User: The target is a GYD domain-containing protein from Rhodospirillales.

Target sequence: MRYILLGKLDPEWAGRQRERVSAAREKAKELGIEIQAVYYTHGPYDFIALISASDPYVVEAFALWYLKKKFGRIEASPALDESAMADAVDRI

Starting minibinder: STPAERRLEQLQRNLFIMLKILLGGDGGGDNPDPLSDEELERLARSADRREINRTLAERGQDSPRYLRSVNTALAAIERAKRDAAAARAAQ

Here is the predicted structure of the unmutated complex.
Amino acid sequence: MRYILLGKLDPEWAGRQRERVSAAREKAKELGIEIQAVYYTHGPYDFIALISASDPYVVEAFALWYLKKKFGRIEASPALDESAMADAVDRI
Amino acid sequence: STPAERRLEQLQRNLFIMLKILLGGDGGGDNPDPLSDEELERLARSADRREINRTLAERGQDSPRYLRSVNTALAAIERAKRDAAAARAAQ
């Protein structure tokens, strides 16, 4: 299943991008999370990521770990593309 | 094993991962009085809400954000235990 992550970075880590990204990618791999895209944004969030994972609670564990490391805060939402949304509606 | 039992085991493994992050010796930061993997596994398998919440509170790992994640996972496990029991009774 695919998820969108909305992230805000802790000021301490905003200037340490290579170190933070390397640690986060290693943890994602450990948890079986595939990172498909990451975009840095100017707005209410500092980055948006598209990921896939087998279980929402693994994604929640990643968000907890991110916060525990003091990198920042992540909110995750399940994401359906147009065809997946159509399939979900048809399964009634 | 039934599909309901496999789902329960997956949820318990996910709870173990969360508890290791918040309470384990190498979880993601300096955890006071860390629990061993054996203790964490026991907590994840029992999924006793009172014991887990008390253990988090005793170690200062009970912020509202952490509790929301852990308690949501516990609620899923509670439901999965009922589903697994119902599936076994129907066999």

All structures and outcomes here come from computation, not experiment.

Does N14->S in the binder tend to improve or spoil binding?

Reply: It is predicted to improve it, so this design becomes the incumbent. In helix 1, serine keeps asparagine's hydrogen bond to target D55 and its packing against target Y57. Binder I17 gains contact with target A61, while binder S69 loses packing against target E60. These small shifts don't clearly explain the gain.

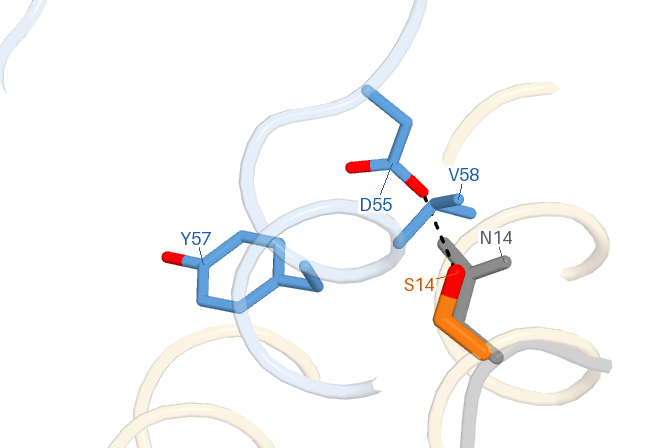
N14->S near target D55, Y57 and V58, with the old side chain gray, the new one orange and target residues blue. Dashes in these pictures mark polar contacts in a single prediction; the text goes by what most predictions agree on, which may be fewer bonds.

User: Would a design with R7->Q and R65->I bind less well than the incumbent?

Reply: Yes, far less well in the prediction. Binder R7, in helix 1, loses its salt bridge to target D55. In helix 4, I65 still touches target L67 but cannot make arginine's salt bridges to target E60 and E75 or its hydrogen bond to the target backbone. Losing positive charges that face acidic residues probably hurts.

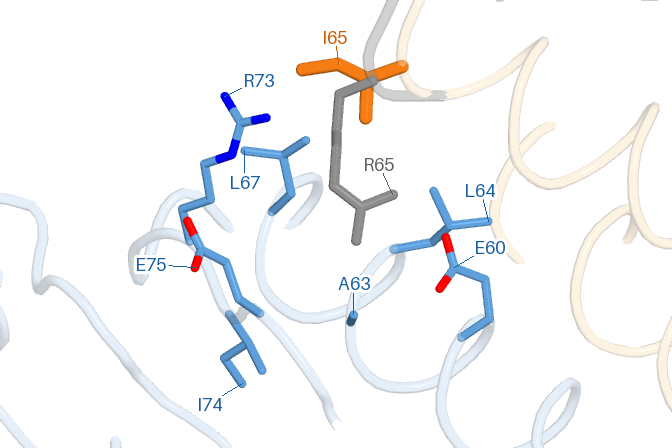
R65->I with target E60, L67 and E75.

User: After I21->L, G29->Y and D30->E, does the binder bind more or less avidly?

Reply: Much less avidly, the model suggests. In helix 1, leucine keeps isoleucine's contact with target W65 but trades target A61 and K68 for L64. In the loop, Y29 adds contacts with target W65, K68 and K69, while E30 finds no steady partner. The added contacts evidently don't compensate, though no single replacement can be blamed.

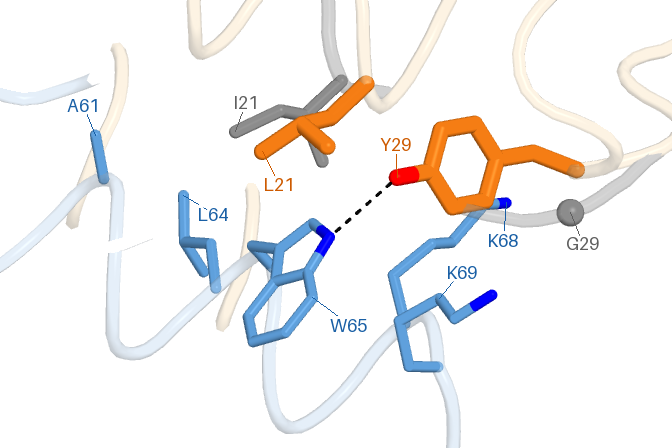
I21->L and G29->Y with target A61, L64, W65, K68 and K69.

User: Do S14->K, Y66->R and A73->G render the binder less effective?

Reply: Yes, predicted binding is far weaker, with no reliable pose. Binder Y66 lay against target L64 and L67, a hydrophobic patch that arginine may suit poorly. Lysine crowds in where serine met target D55, and glycine could loosen helix 4.

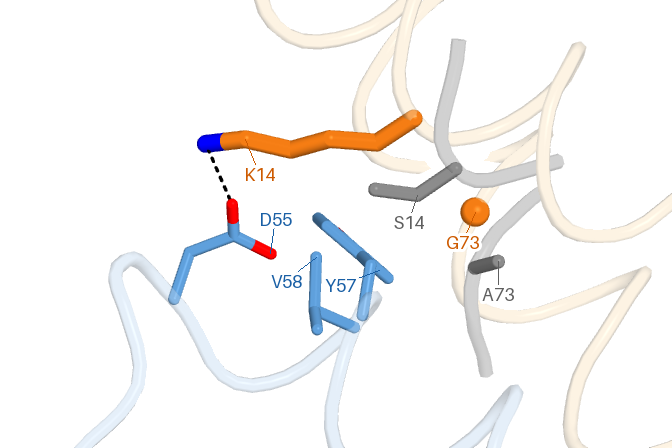
S14->K and A73->G near target D55, Y57 and V58.

User: Hypothetically, would G28->D make binding worse or better?

Reply: Neither, by the prediction, so the incumbent stays. This loop glycine only grazes target W65, K68 and K69. Aspartate forms a salt bridge with target K69, but an exposed ion pair may gain little over contact with water.

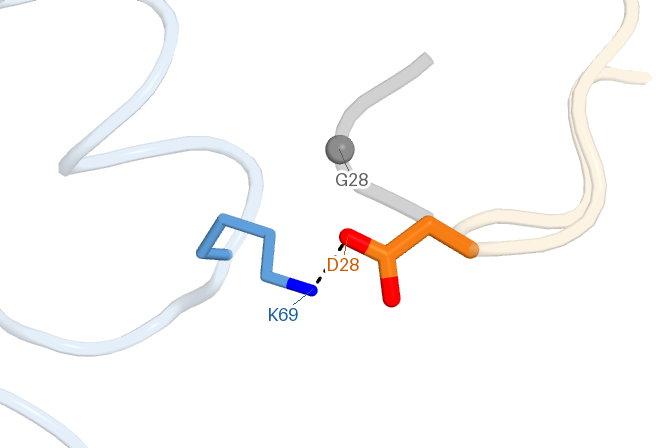
G28->D beside target K69, with the old binder laid onto the new pose.

User: Does G28->D together with S69->A and A73->L leave the target bound more firmly?

Reply: Yes, more firmly as modelled, and all three carry forward. Binder D28 now pairs with target K27 and hydrogen-bonds to target W65. In helix 4, A69 gives up serine's hydrogen bond to target E60 but stays against target L64, and L73 packs against target Y57, which alanine hardly reached. Since G28->D alone was neutral, the helix replacements probably contribute, perhaps through added hydrophobic contact.

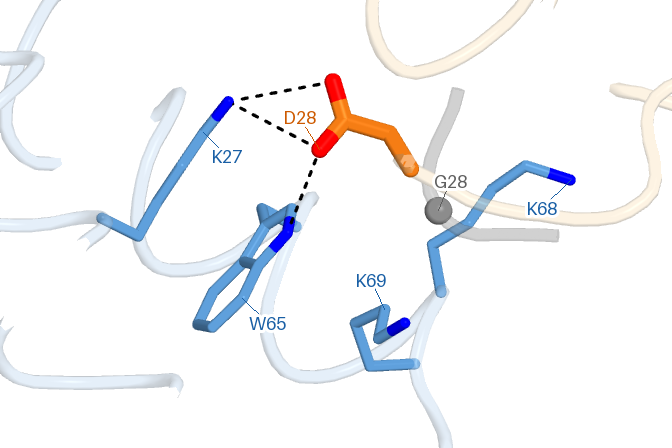
G28->D with target K27, W65, K68 and K69.

User: Do S14->Y and L22->P tend to improve or spoil binding?

Reply: They are predicted to spoil it badly, leaving no trustworthy pose. Tyrosine may be too bulky where serine met target D55 and Y57. Binder L22 only brushed the target, but proline lacks a backbone NH and could disrupt helix 1.

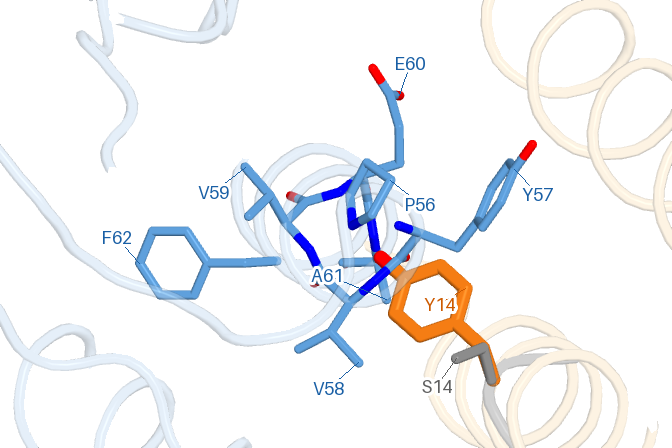
S14->Y near target Y57, V58 and A61, with the variant laid onto the earlier design's pose.

User: Would a design with I17->L, Y66->F and A69->G bind less well?

Reply: No, about as well in the model, and the incumbent remains. Binder L17 touches target L31 as isoleucine did. Binder F66 keeps target L67 and trades L64 for K68, while G69 nearly loses contact with target L64. Tyrosine's hydroxyl therefore seems dispensable in this combination.

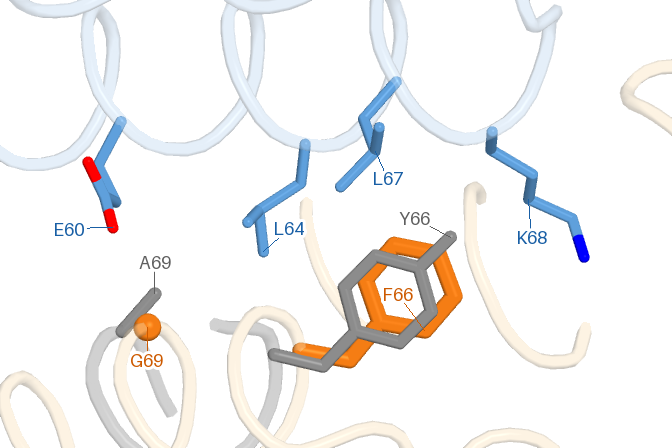
Y66->F and A69->G with target E60, L64, L67 and K68.

User: After M18->K and L22->R, is binding more or less avid?

Reply: Far less avid, according to the prediction, and no dependable pose emerges. Binder M18 sat in helix 1 among target Y57, E60, A61 and L64. Burying a charge there is probably costly, and binder R22 may also be repelled by target K68.

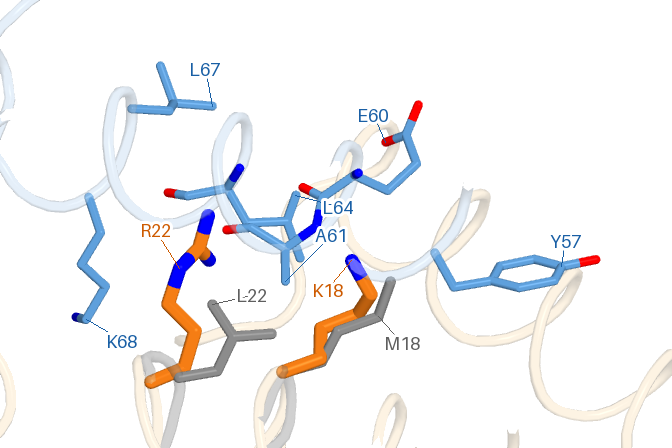
M18->K and L22->R near target Y57, A61, L64 and K68, with the variant laid onto the earlier design's pose.

User: Do Q10->R, L22->E and T72->V make the binder less effective?

Reply: Yes, much less effective as computed. In helix 1, R10 loses glutamine's hydrogen bond to target D55. Binder E22 gains a salt bridge with target K68, but binder N31 and Q61 both lose their hydrogen bonds to that lysine, so the new pairing may displace useful ones. Binder V72, like threonine, only skims target Y57.

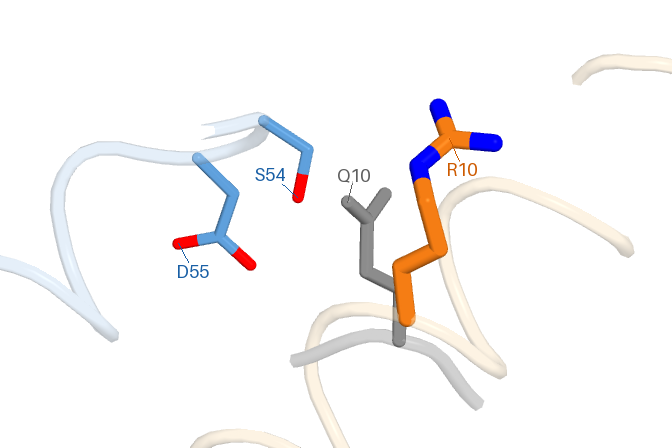
Q10->R beside target S54 and D55.

User: Would I21->L with N31->S make binding worse or better?

Reply: Much worse, the model says. Binder L21 keeps target A61 and W65 but loses K68. The shorter S31 in the loop drops its hydrogen bond to target K68, as does binder Q61. Both designs with L21 lose its contact with that lysine and fare badly, though neither isolates the replacement.

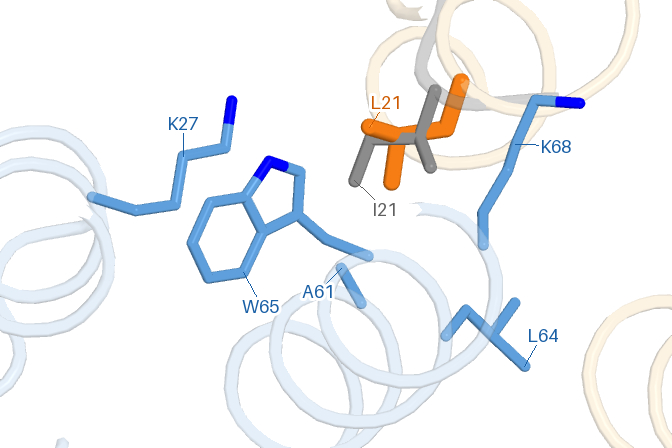
I21->L with target A61, L64, W65 and K68.

User: Do S14->N and M18->F leave the target bound more firmly?

Reply: Yes, firmer binding is predicted, making this the new incumbent. Binder N14 returns with the same contacts to target D55 and Y57. Binder F18 meets the same residues as methionine: target Y57, E60, A61 and L64. A rigid ring may fill that space better, but the replacements come together and the contacts don't settle the cause.

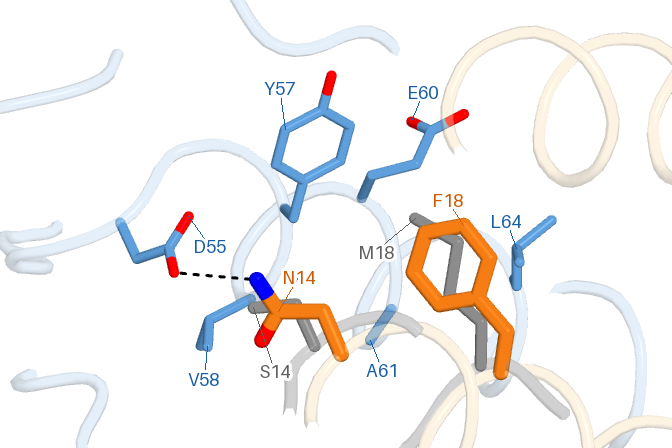
M18->F and S14->N with target D55, Y57, E60, A61 and L64.

User: Do F18->Y and R65->G tend to improve or spoil binding?

Reply: They spoil it in the prediction. Binder Y18 exchanges packing against target Y57 for a hydrogen bond to its backbone. Binder G65 loses both the salt bridge to target E60 and the contact with target L67. This fits a need for arginine there, though the added hydroxyl may also cost something.

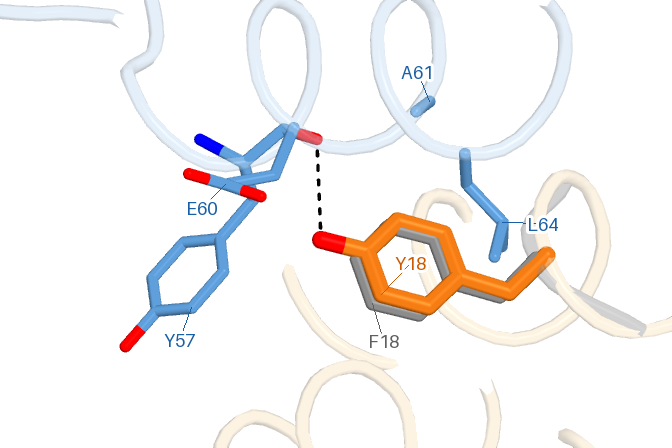
F18->Y with target Y57, E60, A61 and L64.

User: Would a design with D30->E and L73->K bind less well?

Reply: Yes, far less well as modelled, without a credible pose. In the incumbent, binder D30 pairs with target K70 and binder L73 rests against target Y57. Glutamate keeps the charge, so lysine at a hydrophobic contact is the likelier problem, although D30->E also appeared in an earlier poor design.

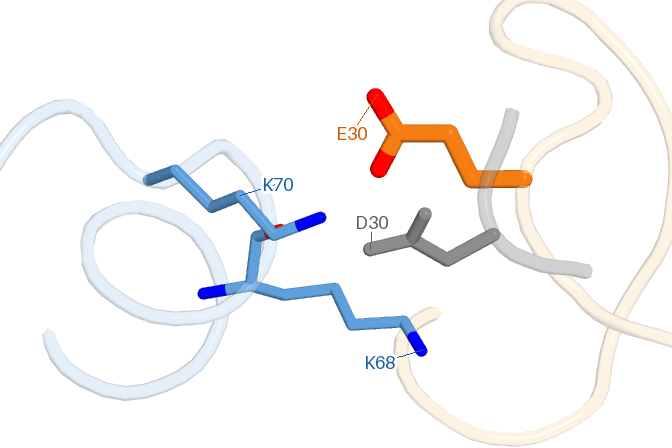
D30->E near target K68 and K70, with the variant laid onto the earlier design's pose.

User: After I17->T, F18->M and L22->D, is binding more or less avid?

Reply: Much less avid, the prediction indicates, and the pose is uncertain. Methionine served at binder position 18 before, so suspicion falls on the others. Threonine offers target L31 less hydrophobic surface than isoleucine, and aspartate may destabilize helix 1.

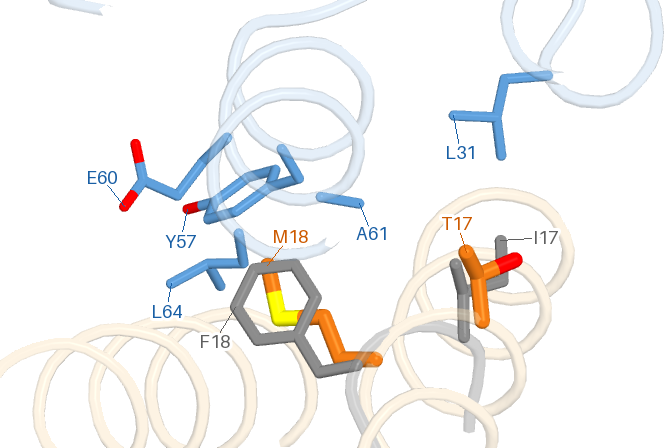
F18->M and I17->T with target L31, Y57, A61 and L64.

User: Do G27->D and Y66->D render the binder less effective?

Reply: Yes, far less effective in the model. Binder D66 gains a salt bridge with target K68 but abandons target L64 and L67, and binder N31 loses its hydrogen bond to target K68. In the loop, D27 scarcely reaches target K69, and neighboring binder D26 loses its pairing with target K27. An ion pair seems a poor substitute for aromatic packing here.

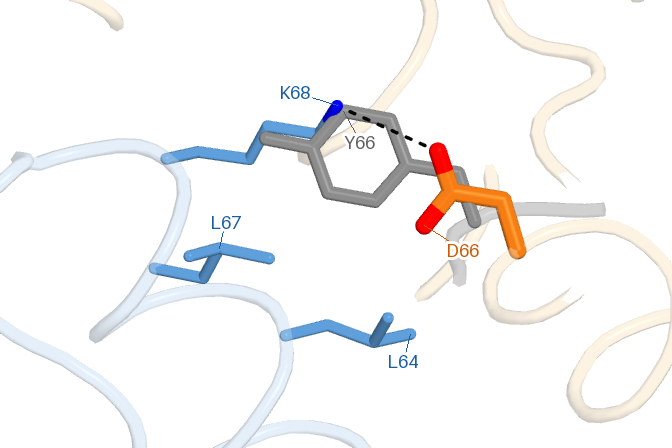
Y66->D with target L64, L67 and K68.

User: Would N14->K, D26->Y and D30->W make binding worse or better?

Reply: Predicted binding is far worse. Binder K14 gains a salt bridge with target D55 and touches target Y57 and V58. In the loop, however, Y26 has only a hydrogen bond to target K27, and W30 lies against target K68 and K69. Losing the aspartates' salt bridges to target K27 and K70 may outweigh the gains.

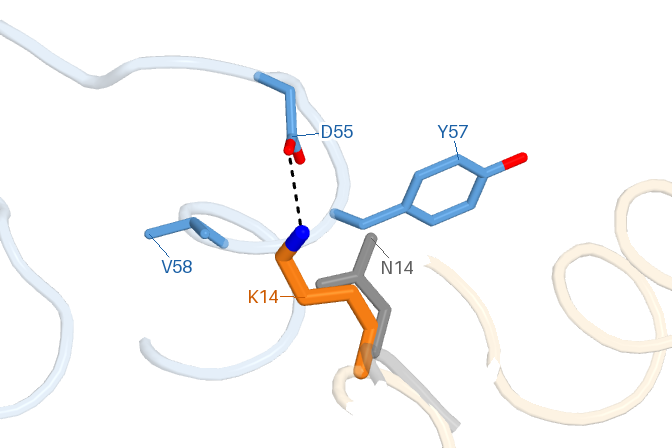
N14->K with target D55, Y57 and V58.

User: Do T55->V and K81->E leave the target bound more firmly?

Reply: No, about as firmly by the prediction, so the incumbent stays. These binder positions, in helices 3 and 4, make no lasting target contact before or after.

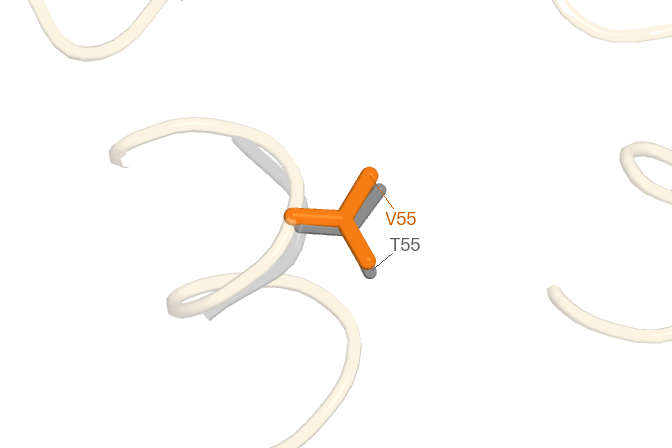
T55->V, with no target residue close enough to be drawn.

User: Which design is best overall, and what does this target want?

Reply: The best carries M18->F, G28->D, S69->A and A73->L, with position 14 back to asparagine. It is predicted to bind far better than the start, with a confidently modelled interface.

Final sequence: STPAERRLEQLQRNLFIFLKILLGGDGDGDNPDPLSDEELERLARSADRREINRTLAERGQDSPRYLRAVNTLLAAIERAKRDAAAARAAQ

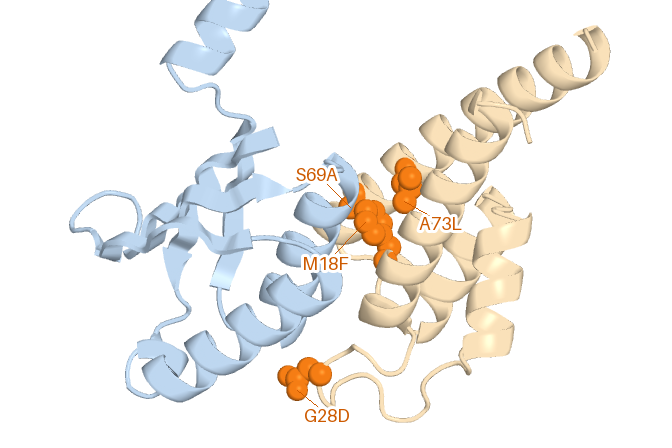
The whole final complex, with the target pale blue, the binder pale orange and side chains that differ from the start as orange spheres.

The predictions favor hydrophobic cover over target L31, Y57, A61, L64, W65 and L67. Binder helix 1 supplies L11, I17, F18 and I21, and helix 4 supplies an aromatic ring at 66, alanine at 69 and leucine at 73.

Around that core, they favor a small hydrogen-bonding residue at binder 14 for target D55, and arginine at binder 65 for target E60. Binder D26 and D30 pair with target K27 and K70, while binder N31 and Q61 hydrogen-bond to target K68.

They disfavor designs with charges at binder 18, 66 or 73, long or bulky side chains at 14, proline or charges at 22, or leucine at 21, although each of these is seen only alongside other replacements. A new salt bridge is no assurance of better predicted binding, especially when it comes with the loss of existing packing or hydrogen bonds.